Client: Let me begin with the two chains. The target is RNA polymerase subunit sigma-24 from Pseudomonadota, possibly only one domain of it.
Target sequence: MNLLDLVGVNIGISAQIKERRTRLYRVAYSWCHDRTLADDLAQEALTRGLSHLHQLRDPAQLDSWLFKILHNCWRDCLRCQKDFQDVEDLEDYLYAHNETPEHINSRSQVVDRVRAAIALLPIGQRQVLTLVDLEEFSYNQVAEILAIPVGTVMSRLCRGRLALKEALIELAPVTKGTVLRIVK
Starting binder, a 70-residue minibinder: MRRRRRRRRRASEELFERQLKRLKRAVEAGDEEAMWLILISMVDSGHMFRLFRHFERLLEREEREEARRR

Backbone model:
């Protein structure tokens, strides 16, 4: 650890670090749906980022670089802890929340349904969707973060949005035929 | 090039605002069919997370106002 790293921990830098930790947590939670794991991944990504900050040549790339580290932490976690891949437990939880009583607050129902539908997406589509639509990274930035071709980013985004629409159509009270005519 | 990207962002933001206005009217009218059709269109526009953040800000504002009333 060098002296410049210590100077970077002042009050202004601390606020910027806290904001980025919040974004990392939000994305990690969308990938794993586990608050404790998401917190650990966000902290690990930030710790690794700060330890290797000297490797960052362009400060404008700080956010995409940190999210690349988050993705690496995510993959490392999957290799070491198979318990986080128990799809049956996740599906049981999501199905219970998908059948919301109709007299619940409409804002709460929409949020819960969106979260449930996103959680049902394949992980590759979910990651692209959250980085593009939630964090507003460019297609090229997402390609760099996930180490995939930009064409793959575009096709996964398209598939993820289509799957989300189909999941929401199945939950809507409108007939499938009426909705298909409008969304086409 | 820089102005073209800002014009695209303005157009996207204007679309979101129109979609949000239509969604609010559908909710107020109790028109669930219109509500779901507008939500589906917001998926195609990439606006679902922007909508989610909008609702979160409204809930945070309500929580602060309730705390002050106490």
């Amino acid at each position: 650890m060098n002296l410049l790293d210590l100077v970077g921990v002042n009050i202004g830098i601390s606020a910027q670090i806290k904001e980025r930790r919040t974004r990392l947590y939000r994305v990690a939670y969308s990938w794993c749906h586990d608050r404790t794991l998401a917190d650990d991944l966000a902290q690990e990504a930030l710790t690794r980022g700060l330890s290797h900050l000297h490797q960052l040549r362009d400060p404008a790339q700080l956010d995409s670089w940190l999210f690349k580290i988050l993705h690496n932490c995510w993959r490392d976690c999957l290799r070491c802890q198979k318990d986080f891949q128990d799809v049956e437990d996740l599906e049981d939880y999501l199905y219970a929340h998908n059948e919301t009583p109709e007299h619940i607050n409409s804002r709460s129902q929409v949020v819960d349904r969106v979260r449930a539908a996103i959680a049902l997406l394949p992980i590759g589509q979910r990651q692209v969707l959250t980085l593009v639509d939630l964090e507003e990274f460019s297609y090229n930035q997402v390609a760099e973060i996930l180490a995939i071709p930009v064409g793959t980013v575009m096709s996964r985004l398209c598939r993820g949005r289509l799957a989300l629409k189909e999941a929401l159509i199945e939950l809507a009270p409108v007939t499938k035929g009426t909705v298909l005519r409008i969304v086409k | 090039m820089r102005r073209r990207r800002r014009r695209r962002r303005r157009a996207s933001e204007e679309l979101f605002e129109r979609q949000l206005k239509r969604l609010k009217r559908a909710v107020e009218a109790g028109d669930e069919e219109a509500m779901w059709l507008i939500l589906i269109s917001m998926v195609d526009s990439g606006h679902m997370f922007r909508l989610f953040r909008h609702f979160e800000r409204l809930l945070e504002r309500e929580e602060r106002e309730e705390a002050r009333r106490r």
How does this binder sit on the target?

Consultant: Its second and third helices do most of the work. On helix 2, W36 lies against the target's A172 and P173, V43 against R161, L164 and K165, and D44 pairs its negative charge with K165. On helix 3, F49 reaches the target's I118, D133 and L134, F52 and F55 cover V111 and V110, and E56 forms a salt bridge with R115. All of this, structures and binding changes alike, is computed, not measured. The starting design is our first template.

Client: Does the variant with R9A and E33M hold on to the target more tightly?

Consultant: Seemingly not; its grip is predicted to loosen greatly, so the template stays. On the template, R9 in helix 1 only grazes the target's E136, while E33 in helix 2 rests on V174. With both mutations, no reliable placement is predicted. A9 can no longer offer E136 an opposite charge, which may contribute, but the two effects can't be separated.

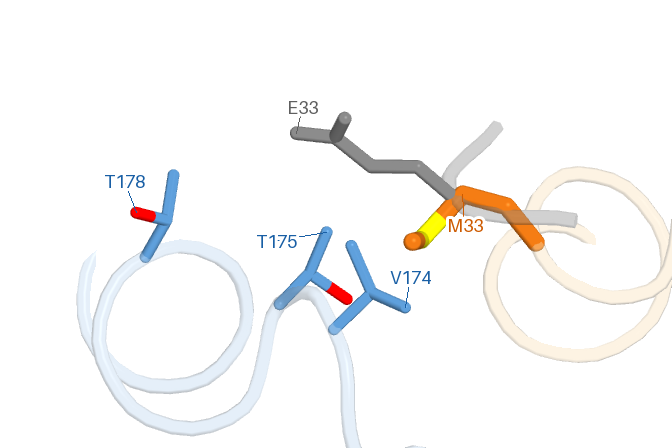
Close-up of E33M, with the target's V174, T175 and T178. Throughout, dashed lines are the polar contacts of just the one model drawn; the description keeps to bonds found in a majority of the models.

Client: Say what D44E and L59F do together to the interaction with the target.

Consultant: They are predicted to loosen it, and the template is kept. D44 in helix 2 has a salt bridge with the target's K165; L59 in helix 3 lightly touches R107. The variant has no dependable pose. E44 keeps the negative charge on a longer side chain, so perhaps reach matters here, though F59 could equally be responsible.

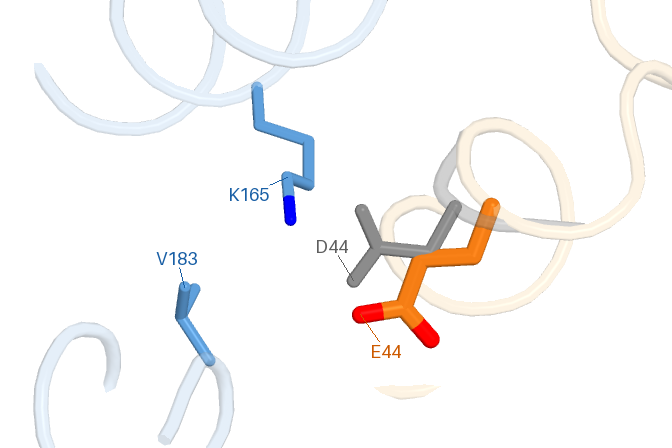
Close-up of D44E, with the target's K165 and V183.

Client: Is L59I, by itself, likely to be harmful to binding?

Consultant: No, it is predicted to be about neutral, so the template doesn't change. I59 rests more fully on the target's R107 and also meets I182. Swapping one greasy side chain for another of the same size is a mild change, which probably explains the small effect.

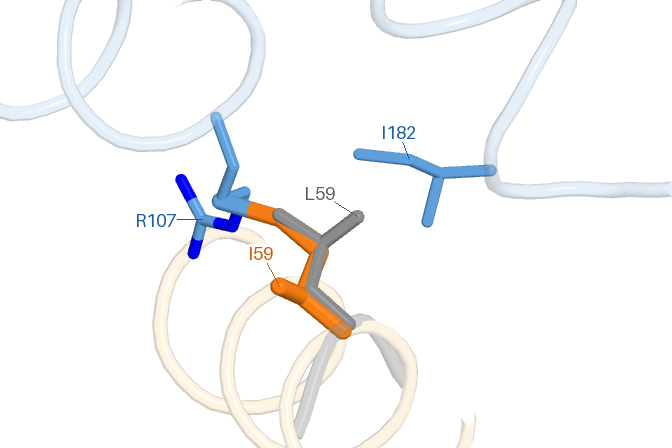
Close-up of L59I, the old binder laid onto the new pose, with the target's R107 and I182.

Client: Would a variant with E33S and V43N hurt the binder's grip on the target?

Consultant: Yes, it is expected to weaken binding severely, and we stay with the template. Both positions are on helix 2: E33 rests on the target's V174, and V43 on R161, L164 and K165. No convincing pose is predicted for the variant. Polar N43 is probably a poor partner for L164, but E33S may share the blame.

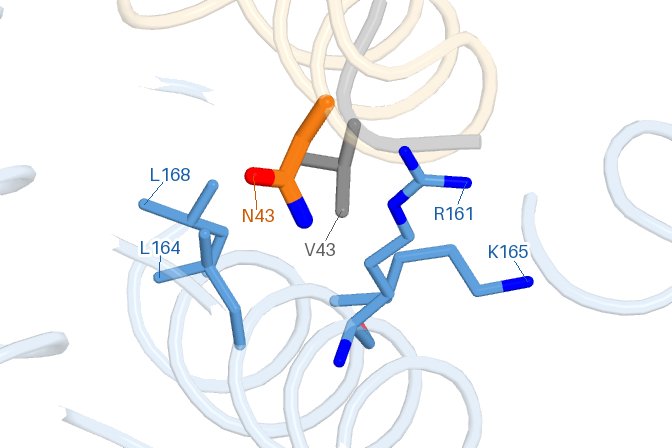
Close-up of V43N, the variant laid onto the earlier design's pose, with the target's R161, L164, K165 and L168.

Client: I hope you don't mind my asking, but does F52Y reduce how well the binder holds onto the target?

Consultant: No, the hold is predicted to be much the same, and the template remains. F52 in helix 3 lies against the target's V111. Y52 touches V111, V114, R115 and L134, and adds a hydrogen bond to R115. The pose shifts too, bringing V27 against S106, E32 into a salt bridge with R113, and R53 against L134. Why so many extra contacts bring no predicted gain, the contacts themselves don't say.

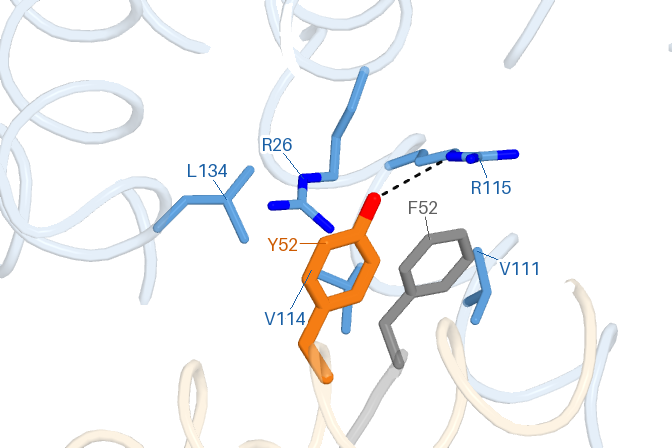
Close-up of F52Y, with the target's R26, V111, V114, R115 and L134.

Client: Next come K24E and W36L. Does this variant hold on to the target more tightly?

Consultant: Seemingly yes; it is predicted to bind better, and it becomes the new template. K24 in helix 1 has no steady contact with the target, and neither does E24. W36 sits on the target's A172 and P173, whereas L36 reaches L168, I169, A172 and V179. The pose shifts, with E32 now bridging to R113, V27 meeting S106 and L39 meeting L168, while F49 loses D133. The slimmer, still greasy L36 may nestle better among these side chains, though K24E isn't tested apart from it.

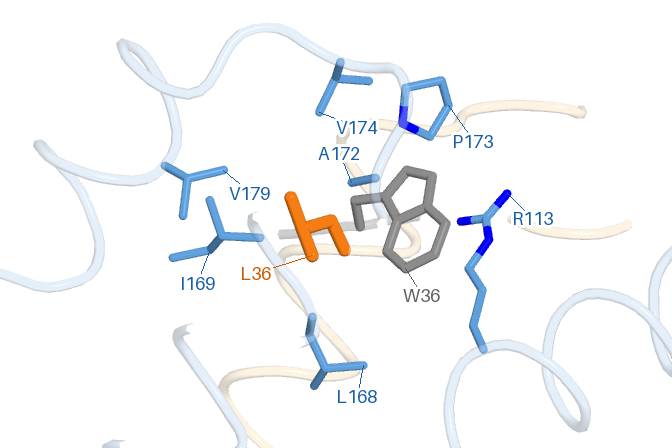
Close-up of W36L, with the target's R113, L168, I169, A172, P173, V174 and V179.

Client: Say what G46K, F49K, F52M and R53K do, as a set, to the interaction.

Consultant: They are predicted to loosen it drastically, so the template stands. G46, in the loop before helix 3, skims the target's D133 and R161. F49 is buried against I118, L129, T130 and L134, F52 covers V111, V114 and R115, and R53 just reaches R26. The variant has no trustworthy pose. A charged K49 among those greasy residues is a plausible cause, but four mutations came at once.

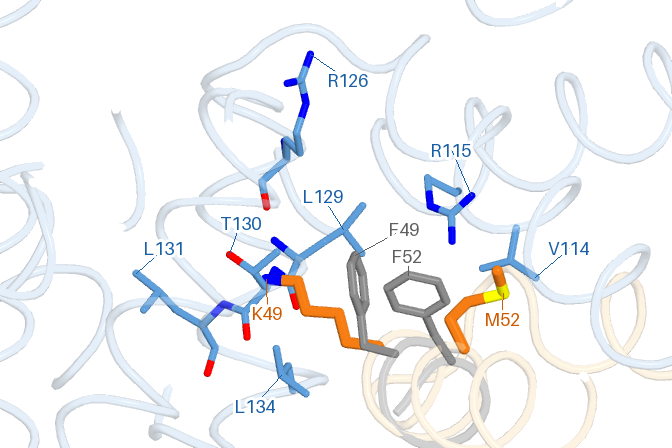
Close-up of F49K and F52M, the variant laid onto the earlier design's pose, with the target's V114, R115, R126, L129, T130, L131 and L134.

Client: Are E32N and V43W together likely to be harmful to binding?

Consultant: Yes, likely very harmful, by prediction, and the template is retained. E32 in helix 2 has a salt bridge with the target's R113 and touches P173; V43 sits on R161, L164 and K165. Neither replacement is placed with any certainty. N32 has no charge to offer R113, which may hurt, but the bulk of W43 could matter as much.

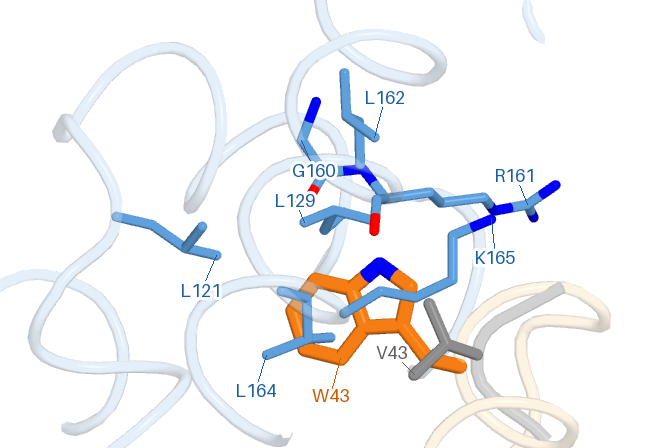
Close-up of V43W, the variant laid onto the earlier design's pose, with the target's L121, L129, G160, R161, L162, L164 and K165.

Client: Would E32F alone hurt the binder's grip on the target?

Consultant: Yes, it is predicted to weaken binding badly, and the template carries on. This is a cleaner test, because only E32 changes. Its salt bridge with the target's R113 can't be made by F32, and the model finds no secure pose. Losing that charge pairing is the likeliest reason.

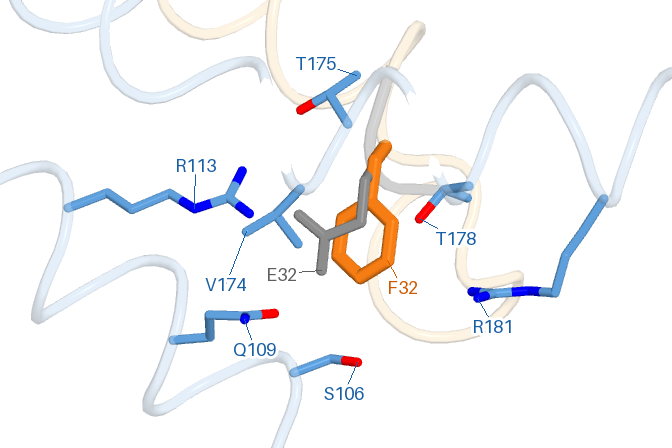
Close-up of E32F, with the target's S106, Q109, R113, V174, T175, T178 and R181.

Client: I hope you don't mind my asking, but do L36V and R50D reduce how well the binder holds onto the target?

Consultant: Yes, the hold is predicted to be reduced, so the template is unchanged. V36 keeps the target's L168, I169 and A172 but loses V179. R50 in helix 3 has a salt bridge with E136; D50 puts a like charge beside it. R9 loses its own bridge to E136, M48 loses L164 and F49 loses I118, despite new contacts from L39 to V114, F49 to E136 and F52 to L134. The repulsion at E136 probably contributes, but L36V can't be cleared.

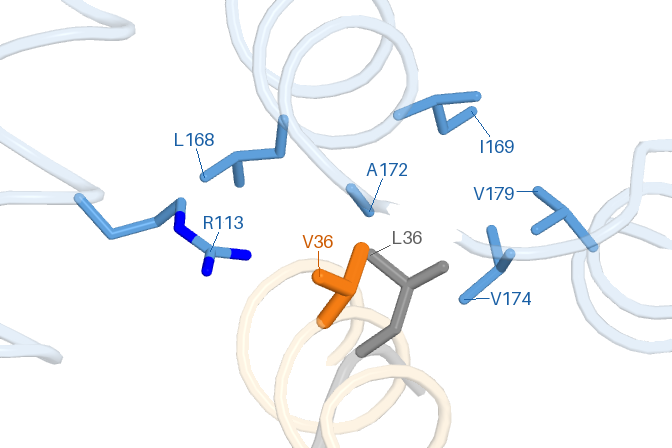
Close-up of L36V, with the target's R113, L168, I169, A172, V174 and V179.

Client: Does the variant with E33R, V43S, F49M and L59Y hold on to the target more tightly?

Consultant: Seemingly not; its grip is predicted to loosen greatly, and the template holds its place. Here E33 brushes the target's V174 and T178, V43 sits on R161, L164 and K165, F49 on I118, L129, T130 and L134, and L59 on V111. The variant's pose is too uncertain to read. Small, polar S43 probably covers L164 poorly, but no single mutation can be singled out.

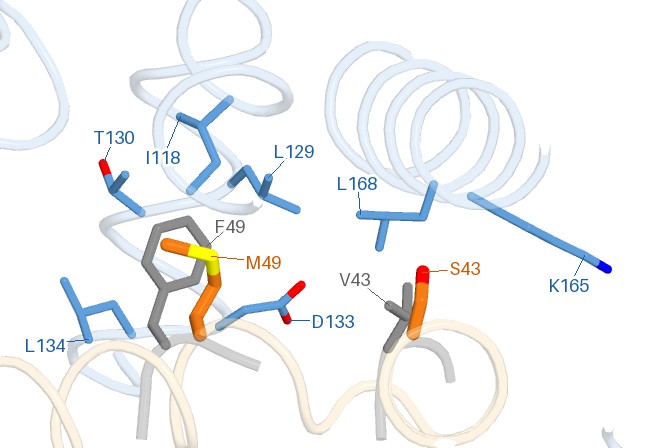
Close-up of F49M and V43S, with the target's I118, L129, T130, D133, L134, K165 and L168.

Client: Say what G46Y and F49S do to the interaction with the target.

Consultant: They are predicted to loosen it severely, leaving the template as it was. G46 only skims the target's D133 and R161, while F49 fills a greasy site around I118, L129 and L134. No firm pose emerges. Polar S49 may suit that site badly, yet a bulky Y46 in the loop could also disturb the fit.

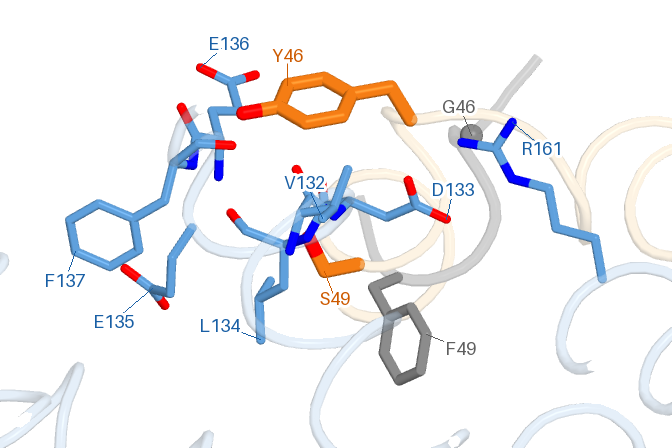
Close-up of F49S and G46Y, the variant laid onto the earlier design's pose, with the target's V132, D133, L134, E135, E136, F137 and R161.

Client: Are L36W, F49D, F52A and E56N, made together, likely to be harmful to binding?

Consultant: Yes, the prediction is strongly harmful, and the template is kept. L36W restores the starting residue in place of one that meets the target's L168, I169, A172 and V179. F49 and F52 both make broad contacts, and E56 lightly touches R115. The variant can't be placed reliably. A negative D49 in greasy surroundings is a likely contributor, though the mutations aren't separated.

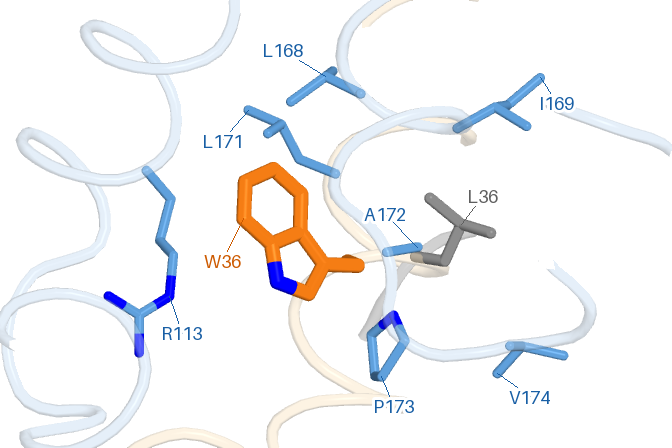
Close-up of L36W, with the target's R113, L168, I169, L171, A172, P173 and V174.

Client: Would F52M, as a single mutation, hurt the binder's grip on the target?

Consultant: No, it is predicted to improve it, and F52M joins the template. M52 keeps the target's V114 and R115 but gives up V111. Elsewhere, E24 gains a salt bridge with R107, V27 meets N105, and E32 hydrogen-bonds to the backbone of I104. Against that, R9 and R50 lose their bridges to E136, and L59 leaves V111. Contacts are traded more than added, so they don't fully explain the gain. It does suggest that F52M wasn't what sank the earlier step with three other mutations.

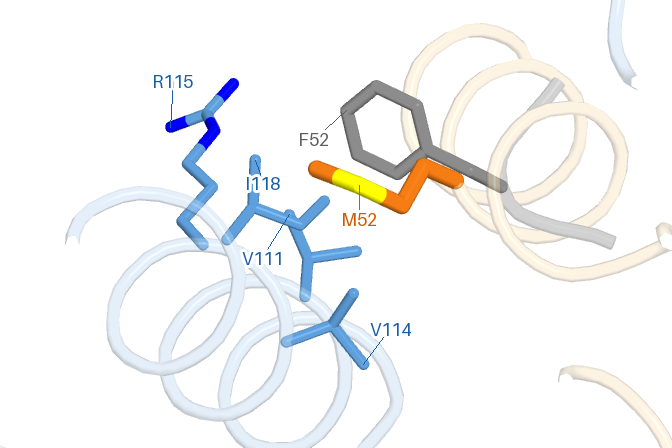
Close-up of F52M, with the target's V111, V114, R115 and I118.

Client: I hope you don't mind my asking, but do I40L, M48I, F49G and F55L reduce how well the binder holds onto the target?

Consultant: No, the hold is predicted to become firmer, and all four enter the template. L40 keeps the target's K165 and I169 and adds L168. L55 keeps F55's contacts with R107, V110 and V111. I48 and G49 touch only lightly where M48 and F49 sat closer, and M52 regains V111. The contacts that E24, V27 and E32 gained in the previous step disappear. Perhaps relieving bulk at position 49 lets the helices settle, but the four mutations can't be credited separately.

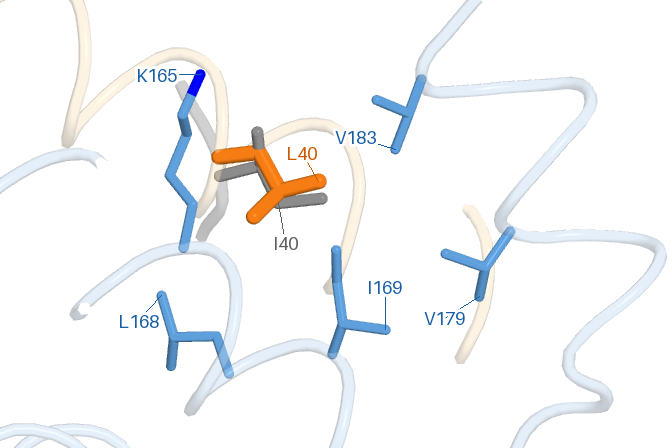
Close-up of I40L, with the target's K165, L168, I169, V179 and V183.

Client: That is the last step. Which design stands as the overall best?

Consultant: The current template, with K24E, W36L, I40L, M48I, F49G, F52M and F55L. It is predicted to bind far better than the starting design.
Final binder sequence: MRRRRRRRRRASEELFERQLKRLERAVEAGDEEAMLLILLSMVDSGHIGRLMRHLERLLEREEREEARRR

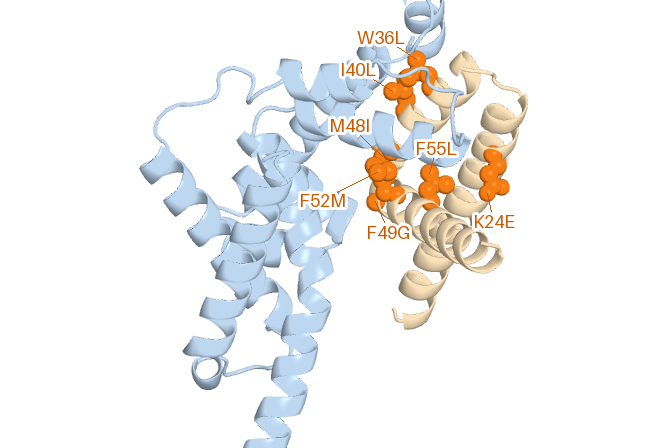
The whole final complex, target in pale blue and binder in pale orange, with the side chains that differ from the start as orange spheres.

Client: So what does this target want from a binder?

Consultant: The predictions favor a greasy helix 2 edged with acids. L36 and L40 cover the target's L168 and I169, and V43 sits on L164; N, W and S at 43 appear only in variants that weaken badly. E32 should stay acidic to face R113, as E32F alone shows. D44 pairs with K165, and E44 does worse, though only alongside L59F. E33 is best left alone, since M, S and R all come in failing sets.

On helix 3, the predictions favor M52 against V111, V114 and R115, and L55 against V110 and V111. Position 59 accepts L or I. In the final model, E56 and E62 answer the target's R115 and R107, while R53 answers E136, so an acid facing E136 is best avoided. Position 49 is less clear: K, M, S and D all sit in failing sets, while G sits in a successful one. Adding K or Y at G46 also looks risky, though neither is tested alone.